A flat, greasy patch is simple to cover and a charged one is simple to pair, but a surface that mixes the two asks a binder to do both at once. The target here, a VapC family toxin from a bacterial type II toxin-antitoxin system, poses that problem. Its site is mostly helical. Trp14, Leu53, Leu57 and Phe61 offer hydrophobic surface, while Glu21, Asp22 and Asp50 carry negative charge and Arg47 and Arg56 carry positive charge close by. Gly17 and Gly18 add a stretch with almost no side chain to hold. The binder is a nanobody, whose three loops (CDR1, CDR2 and CDR3) make most of the contacts. Its residues are numbered sequentially along the chain. All structures and outcomes below were computed by a structure prediction model, and none has been confirmed by experiment.

Target, VapC family toxin: MEKVIIDTDLYIDWINGGGHEDFLIQRPFLRYMSAVVLMELRAGASRQADRALVQRLYDTFARTGRLLNPSPSVFWEAGRVLLLLQRSFHYELKKRFPIINDVLIALTCREIGATLISRNVKDFKTIQRLVPFRLIAIE

Starting nanobody: DVQLVESGGGVVQPGGSLRLSCVASGYTKRFFASGWYRQAPGKEREKVAHIFFNGRAYYADSAKGRFTISRDESKNTVYLQMNSLRPEDTAAYYCRAILDIFTPFYWGQGTLVTVSS

Modelled complex:
């Protein structure tokens, strides 16, 4: 069974409009949750009902032992990738805060052998040029 | 085990209304999401509507403005109120429930809706 981490944007699409249910639920993936993804979901949940839904996701992944923090090695390698993003692709980290989270998510996928599923094709393909990880890009 | 039983289907004239019910048993916690699907003869099963435990609802384009999904948690029941019915709404309607993202889907056996003169 393929290990996957699902990016924040797919959860948002599902919550708001029911999109991407096949990747989120139906397919026989071994689903892990990034704590970074949950942090982004929680930060964006301005309504109480949305916060309750994010809490339920947290509880489910924590209870099953599938909620992952970035490891110290992931943070260390992220520093290298972020340096190269600045030097080679002219990212300005102060203006591109979400890229830091994207790097942490991608490197967590690499560390555990998971495929990342995301709609953010541009940024993750740029990261892929600096460090290998598997990506399923959703349009 | 979780069981879903639909009711409320029948024969109705165009422009009429029906209320479908889906009663869940064998489970004491709130489902993550519940929904209604339909399948017309010779067609693939399609989503009509779903509702998350927090009350957020989604509707397929074909259902928007005519159908309303709702929950009665005290009766462990999910409803689909179908108004302004059209012949193309004729289908078997199935209830589906999602306990959480790690469990298989639970399906009801279906209830028939026929919209005809």
């Amino acid at each position: 069974m393929e290990k996957v981490i699902i990016d924040t944007d797919l959860y948002i699409d599902w919550i708001n409009g029911g999109g991407h249910e096949d990747f989120l639920i139906q397919r026989p993936f071994l689903r892990y949750m990034s704590a970074v993804v949950l942090m982004e979901l929680r930060a964006g949940a301005s309504r109480q009902a949305d916060r309750a839904l994010v809490q339920r996701l947290y509880d489910t992944f924590a209870r099953t032992g599938r909620l992952l923090n970035p490891s110290p090695s992931v943070f260390w390698e992220a520093g290298r990738v972020l340096l190269l993003l600045q030097r080679s692709f002219h990212y300005e980290l102060k203006k591109r805060f979400p890229i830091i989270n994207d790097v942490l998510i991608a490197l967590t996928c690499r560390e555990i052998g998971a495929t990342l599923i995301s709609r953010n094709v541009k940024d993750f393909k740029t990261i892929q040029r600096l460090v290998p990880f598997r990506l399923i890009a959703i349009e | 085990d979780v069981q879903l039983v639909e009711s409320g289907g029948g024969v109705v004239q165009p422009g009429g209304s029906l209320r479908l019910s889906c009663v869940a048993s064998g489970y004491t916690k709130r489902f993550f999401a519940s929904g209604w699907y339909r399948q017309a003869p010779g067609k693939e099963r399609e989503k009509v509507a779903h509702i998350f435990f927090n009350g957020r609802a989604y509707y397929a384009d074909s259902a928007k403005g005519r159908f309303t999904i709702s929950r009665d948690e005290s009766k462990n029941t999910v409803y689909l109120q179908m108004n302004s019915l059209r012949p193309e709404d004729t289908a078997a309607y199935y209830c589906r429930a999602i306990l959480d993202i790690f469990t298989p889907f639970y399906w009801g056996q279906g209830t028939l809706v026929t919209v005809s003169s």

In the starting model, CDR2 was the busiest loop. Its Phe52 and Phe53 covered hydrophobic surface, and its Arg56 formed a salt bridge with target Asp50. In CDR3, Arg96 paired with target Glu21 and Phe102 lay against target Phe61. Each round below changed one or more binder residues in the incumbent, the best design up to that point.

The first round tested p.Phe31Trp/p.Arg96Tyr, in CDR1 and CDR3. The pair was predicted to be harmless, with no real gain, so the incumbent stayed as it was. Phe31 had only grazed target Arg56, and Trp31 did the same. Arg96 had formed a salt bridge with target Glu21, which Tyr96 replaced with a hydrogen bond. Both side chains can satisfy an acidic partner, which may be why little changed.

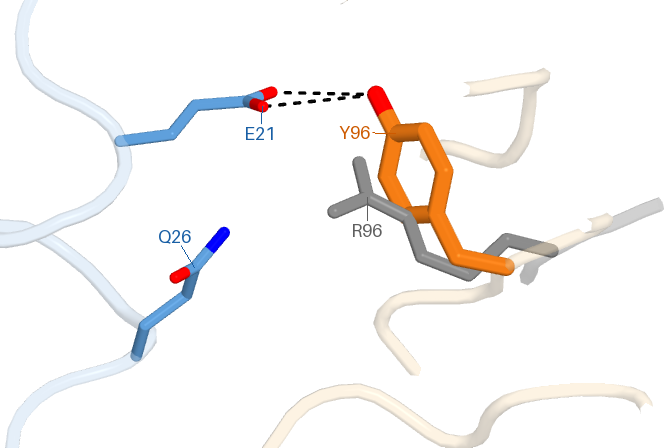
Close-up of p.Arg96Tyr with target residues Glu21 and Gln26; the old side chain is gray, the new one orange and the target blue. Each close-up shows one of several predicted models, with close polar atoms joined by dashes; only those that persist from model to model count as bonds in the text.

Round two tested p.Tyr58Thr, at the end of CDR2. The predicted effect was positive, and the mutation was carried forward. Tyr58 had packed on target Gly17, and the much smaller Thr58 still did. Nearby, Asn54 gained a hydrogen bond to target Asp50, but Lys47 lost its salt bridge with Glu21 and Arg56 lost a hydrogen bond to the backbone of Ile15. That mixed tally does not explain the gain. Perhaps a glycine simply gives a large ring little to hold.

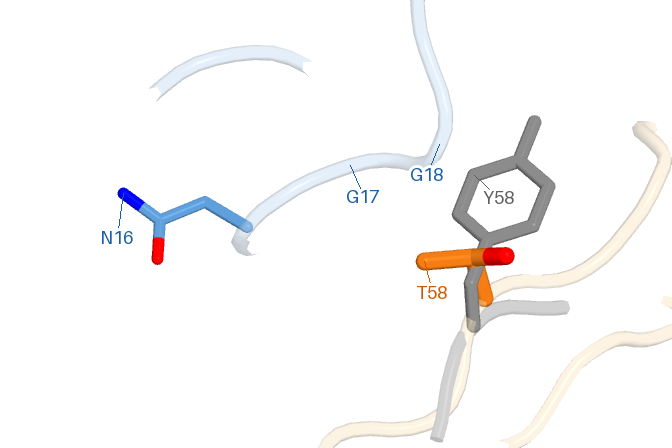
Close-up of p.Tyr58Thr with target residues Asn16, Gly17 and Gly18.

Round three tested p.Phe53Pro, in the middle of CDR2. It was predicted to weaken binding by a large margin, and the incumbent was kept. Phe53 had packed on target Ala52, Leu53 and Arg56. With Pro53 the model could not place the binder reliably, so there are no new contacts to read. The likely cost was the aromatic surface, which proline cannot supply.

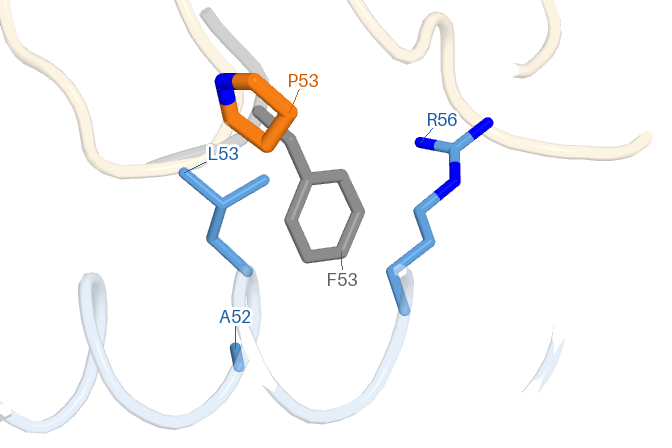
Close-up of p.Phe53Pro with target residues Ala52, Leu53 and Arg56.

Round four combined p.Phe31Glu/p.Phe32Val/p.Phe102Tyr, two changes in CDR1 and one in CDR3. The predicted effect was strongly negative, and none was kept. Phe32 had packed on target Trp14, Leu53, Arg56 and Leu57, and Phe102 on Thr60, Phe61, Thr64 and Arg66, while Phe31 made only slight contact with Arg56. The model gave no trustworthy placement for the triple mutant. With three residues changed together, the blame cannot be assigned.

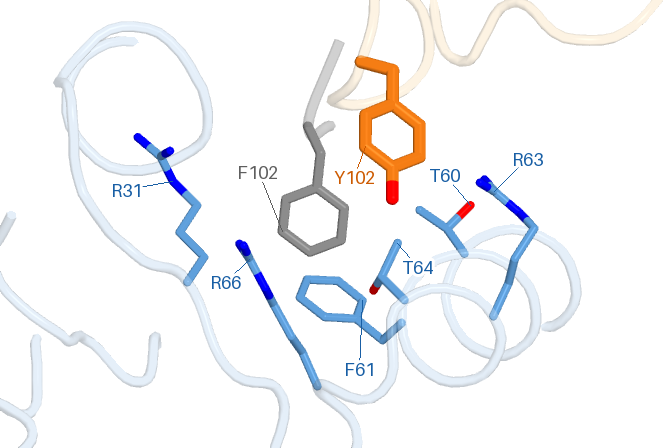
Close-up of p.Phe102Tyr, laid onto the earlier design's pose, with target residues Arg31, Thr60, Phe61, Arg63, Thr64 and Arg66.

Round five tested p.Asn54Arg, in CDR2. It was predicted to be very harmful, and the incumbent held. Asn54 had packed on target Ala49 and Leu53, and had hydrogen bonded to Asp50 through its side chain and to Arg47 through its backbone. Again the model found no dependable pose. One plausible reason is crowded positive charge: the new arginine joined the binder's own Arg56 in a region that already held target Arg47.

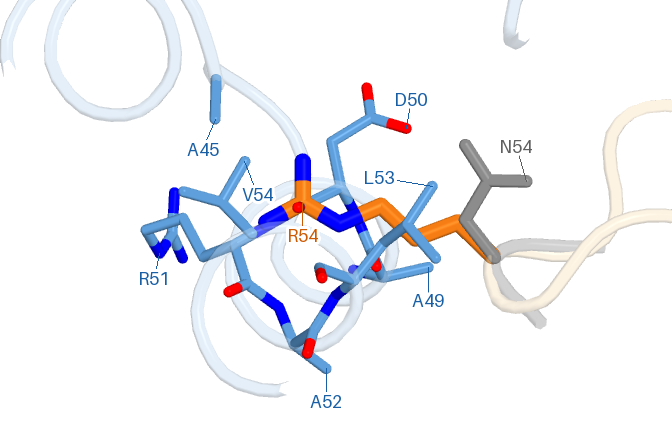
Close-up of p.Asn54Arg, laid onto the earlier design's pose, with target residues Ala45, Ala49, Asp50, Arg51, Ala52, Leu53 and Val54.

Round six tested p.Phe32Leu/p.Asn54Arg/p.Arg56Asn. The set was predicted to strengthen binding, and all three mutations joined the incumbent. Arg56 had held the salt bridge with target Asp50; now Arg54 held it, with a hydrogen bond to Asn16 as well, though it still sat near Arg47. Asn56 hydrogen bonded to the backbone of Ile15 and Asn16. Leu32 touched Trp14, Leu53 and Arg56 more lightly than Phe32 had. Arg54 had failed beside Arg56, so its success here may depend on the neutral neighbor, although the share owed to Leu32 is unknown.

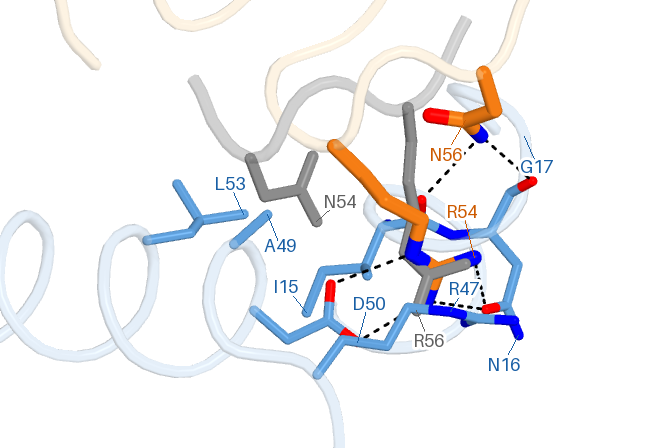
Close-up of p.Asn54Arg and p.Arg56Asn with target residues Ile15, Asn16, Gly17, Arg47, Ala49, Asp50 and Leu53.

Round seven tested p.Arg54Tyr. The predicted effect was negative, and large, so Arg54 stayed. That arginine had bridged to target Asp50, hydrogen bonded to Asn16 and packed on Arg47 and Ala49. The model could not settle on a position for the tyrosine variant. A neutral side chain cannot form the salt bridge with Asp50, which probably mattered.

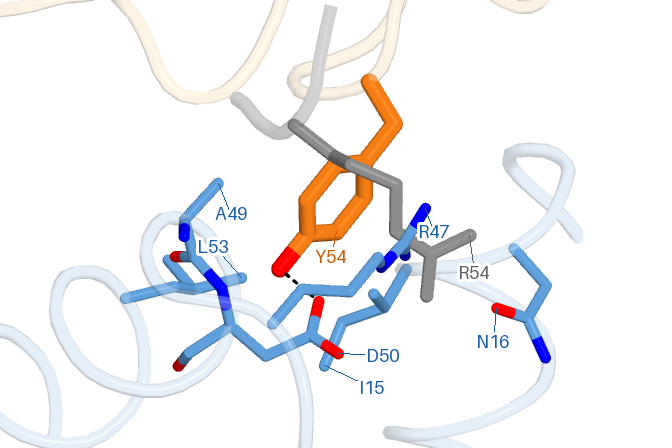
Close-up of p.Arg54Tyr with target residues Ile15, Asn16, Arg47, Ala49, Asp50 and Leu53.

Round eight tested p.Phe52Val/p.Arg54Tyr/p.Asn56Ala, all in CDR2. It was predicted to be very harmful, and nothing was carried forward. Phe52 had packed on target Trp14, Gly17 and Gly18, but Val52 reached only Trp14. Tyr54 kept just the packing on Ala49, and Ala56 had no lasting contact where Asn56 had hydrogen bonded to backbone. His50 did gain a hydrogen bond to Glu21. The loss of Arg54 had already been damaging alone, so the other two changes cannot be judged separately.

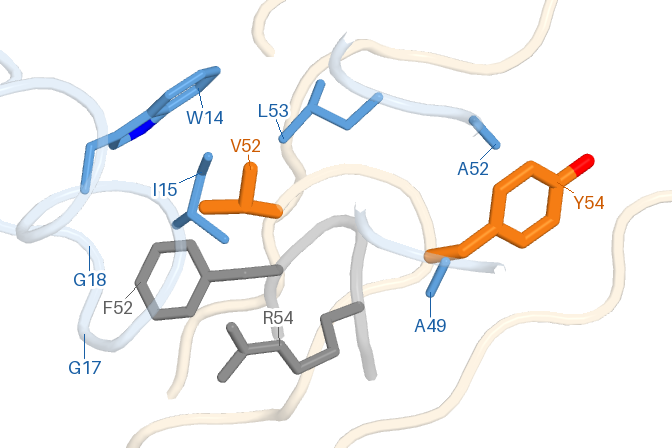
Close-up of p.Arg54Tyr and p.Phe52Val with target residues Trp14, Ile15, Gly17, Gly18, Ala49, Ala52 and Leu53.

Round nine tested p.Leu99Phe/p.Phe102Leu, in CDR3. The pair was predicted to be harmless, neither better nor worse, and was not adopted. Residue 99 hydrogen bonded to target Arg56 through its backbone both before and after, which may explain why its side chain could change freely. Leu102 kept the packing on Thr60, Phe61 and Thr64, exchanging Arg66 for Arg31.

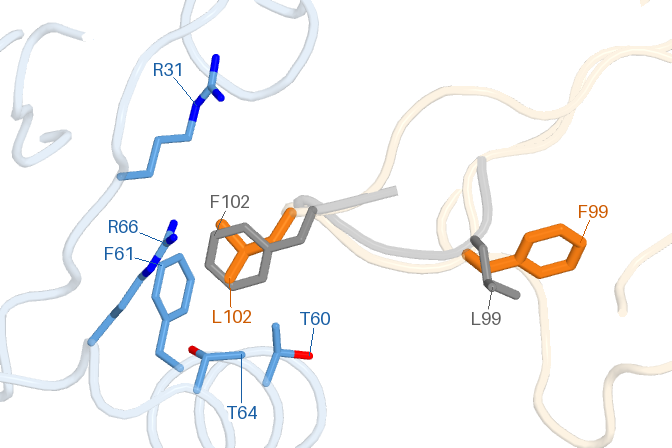
Close-up of p.Phe102Leu and p.Leu99Phe with target residues Arg31, Thr60, Phe61, Thr64 and Arg66.

Round ten tested p.Phe52Ala/p.Phe53Tyr, neighbors in CDR2. The pair was predicted to strengthen binding by a large margin, and both entered the incumbent. Phe52 had packed on target Trp14, Gly17 and Gly18; Ala52 kept only Gly17. Tyr53 packed on Ile15, Ala49 and Leu53, and its side chain hydrogen bonded to the backbone of Ala49. A backbone-to-backbone hydrogen bond with Ile15 also appeared. Tyrosine keeps phenylalanine's ring and adds a polar group, which suits a surface that is part greasy and part polar. Still, the two mutations were never separated.

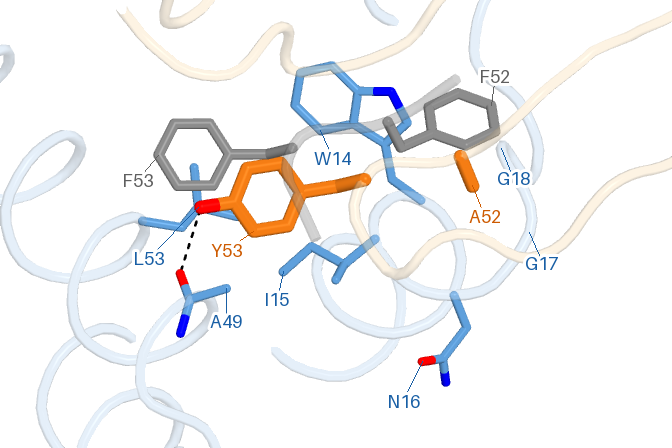
Close-up of p.Phe53Tyr and p.Phe52Ala with target residues Trp14, Ile15, Asn16, Gly17, Gly18, Ala49 and Leu53.

Round eleven tested p.Asn56Gln/p.Phe102Leu/p.Pro104Ile. The predicted effect was negative and large, and the incumbent was unchanged. Asn56 had hydrogen bonded to the backbone of target Asn16, whereas Gln56 made only glancing contact there. Phe102 had by now spread over Ile6, Tyr11, Trp14, Ile25, Arg31 and Phe61; Leu102 held Arg31, Thr60 and Phe61. Residue 104 touched Ile25 lightly either way. Asp100 also lost a salt bridge with target Arg56. A smaller side chain at 102 may have cost more here than in round nine, but the mixture leaves that unproven.

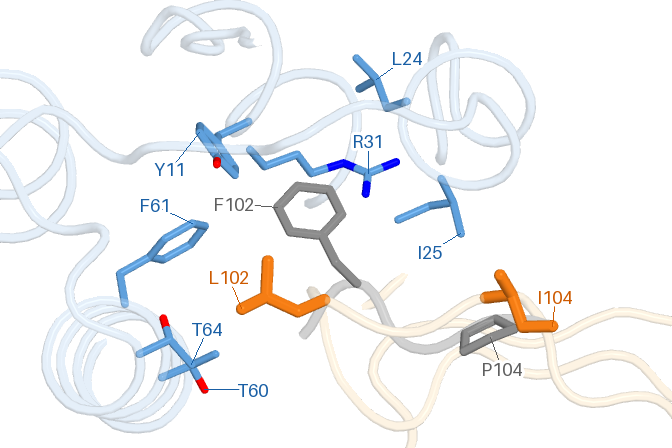
Close-up of p.Phe102Leu and p.Pro104Ile with target residues Tyr11, Leu24, Ile25, Arg31, Thr60, Phe61 and Thr64.

Round twelve tested p.Phe105Tyr, at the end of CDR3. It was predicted to be helpful, and it was carried forward. Phe105 had packed on target Glu21, Asp22, Ile25 and Gln26. Tyr105 kept Glu21 and Gln26, and added hydrogen bonds to Glu21 and Asp22, plus one from its backbone to Gln26. The hydroxyl group probably gave these acidic residues a polar partner that phenylalanine lacked.

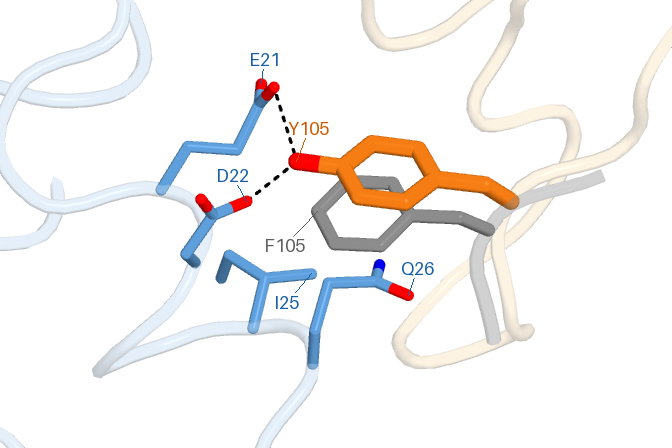
Close-up of p.Phe105Tyr with target residues Glu21, Asp22, Ile25 and Gln26.

Round thirteen tested p.Lys29Phe/p.Asn56Lys, in CDR1 and CDR2. The pair was predicted to weaken binding greatly, and neither was kept. Lys29 had packed on target Arg56 despite the like charge; Phe29 still packed there. Lys56 moved onto Gly17 and gave up the hydrogen bond to the backbone of Asn16. That lost bond is a reasonable suspect, though not an isolated one.

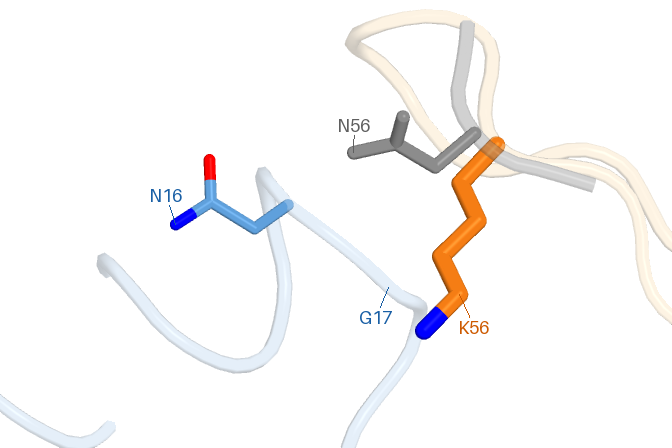
Close-up of p.Asn56Lys with target residues Asn16 and Gly17.

Round fourteen tested p.Ile101Phe, in CDR3. The predicted effect was negative, and isoleucine remained. Ile101 had packed on target Arg56, Leu57 and Thr60. Phe101 turned to Tyr11, Trp14, Ile15, Leu53 and Leu57, a longer list of partners. Contacts at this position therefore do not explain the result; perhaps the larger ring disturbed its neighbors, since Phe102 lost its packing on Ile25.

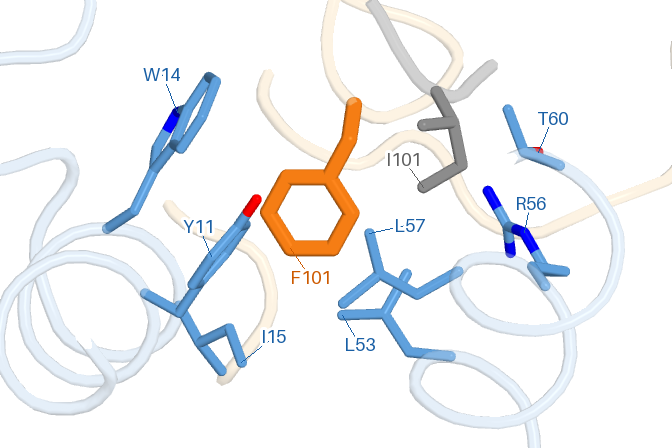
Close-up of p.Ile101Phe with target residues Tyr11, Trp14, Ile15, Leu53, Arg56, Leu57 and Thr60.

Round fifteen tested p.Tyr53Leu/p.Pro104Leu. The pair was predicted to be very harmful, and the incumbent stood. Leu53 packed on the same target residues as Tyr53, Ile15, Ala49 and Leu53, but could not make the side-chain hydrogen bond to the backbone of Ala49. Pro104 had only brushed Gln26, and Leu104 held nothing steadily. The missing hydrogen bond is the likelier cost, with some doubt because both residues changed.

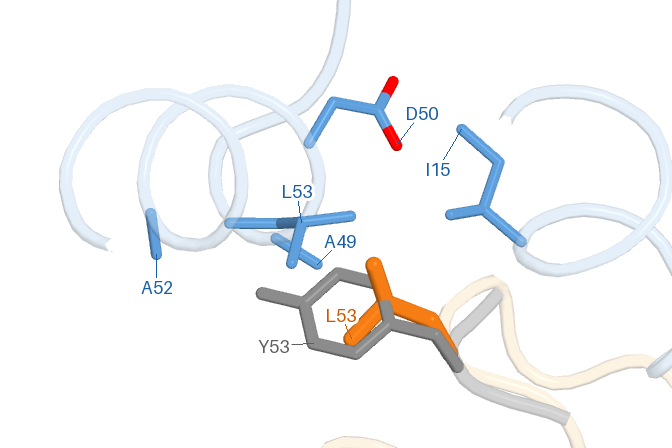
Close-up of p.Tyr53Leu with target residues Ile15, Ala49, Asp50, Ala52 and Leu53.

The best design overall was therefore the incumbent from round twelve. It differed from the start by p.Phe32Leu/p.Phe52Ala/p.Phe53Tyr/p.Asn54Arg/p.Arg56Asn/p.Tyr58Thr/p.Phe105Tyr, and its predicted improvement over the start was large.

Final nanobody: DVQLVESGGGVVQPGGSLRLSCVASGYTKRFLASGWYRQAPGKEREKVAHIAYRGNATYADSAKGRFTISRDESKNTVYLQMNSLRPEDTAAYYCRAILDIFTPYYWGQGTLVTVSS

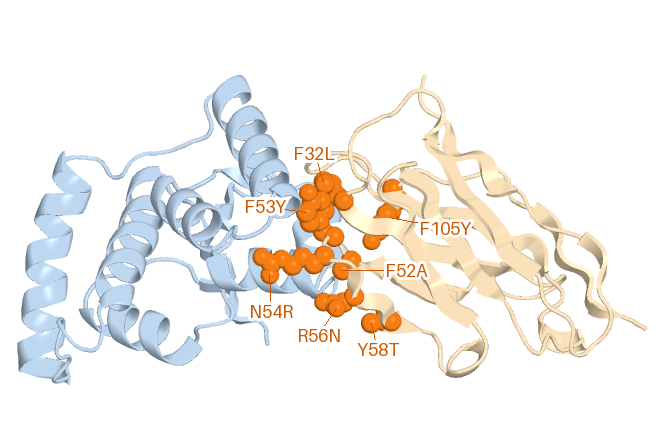
The whole final complex, with the target pale blue, the binder pale orange and the side chains that differ from the start shown as orange spheres.

What did this target want from a binder? The predictions favored a CDR2 that mixed ring, charge and small polar groups. Position 53 called for an aromatic side chain, apparently best with a hydroxyl, to cover Ile15 and Leu53 and reach the backbone of Ala49; proline failed there, and leucine failed in company. Position 54 favored arginine for Asp50, but only once residue 56 was no longer arginine. Position 56 favored asparagine, since alanine, glutamine and lysine all appeared in losing sets, though never alone. Beside the glycines, threonine beat tyrosine at 58, and alanine at 52 belonged to a winning pair.

In CDR3, the clearest lesson was tyrosine over phenylalanine at 105, facing Glu21 and Asp22. At 96, either arginine or tyrosine seemed able to serve Glu21. Isoleucine was preferred to phenylalanine at 101, and phenylalanine looked the safer choice at 102, where the evidence on leucine was mixed. The predictions advised against crowding positive charge near Arg47, giving up the polar partners of Asp50 and Ala49, and assuming that a larger side chain or a longer list of contacts means a better binder.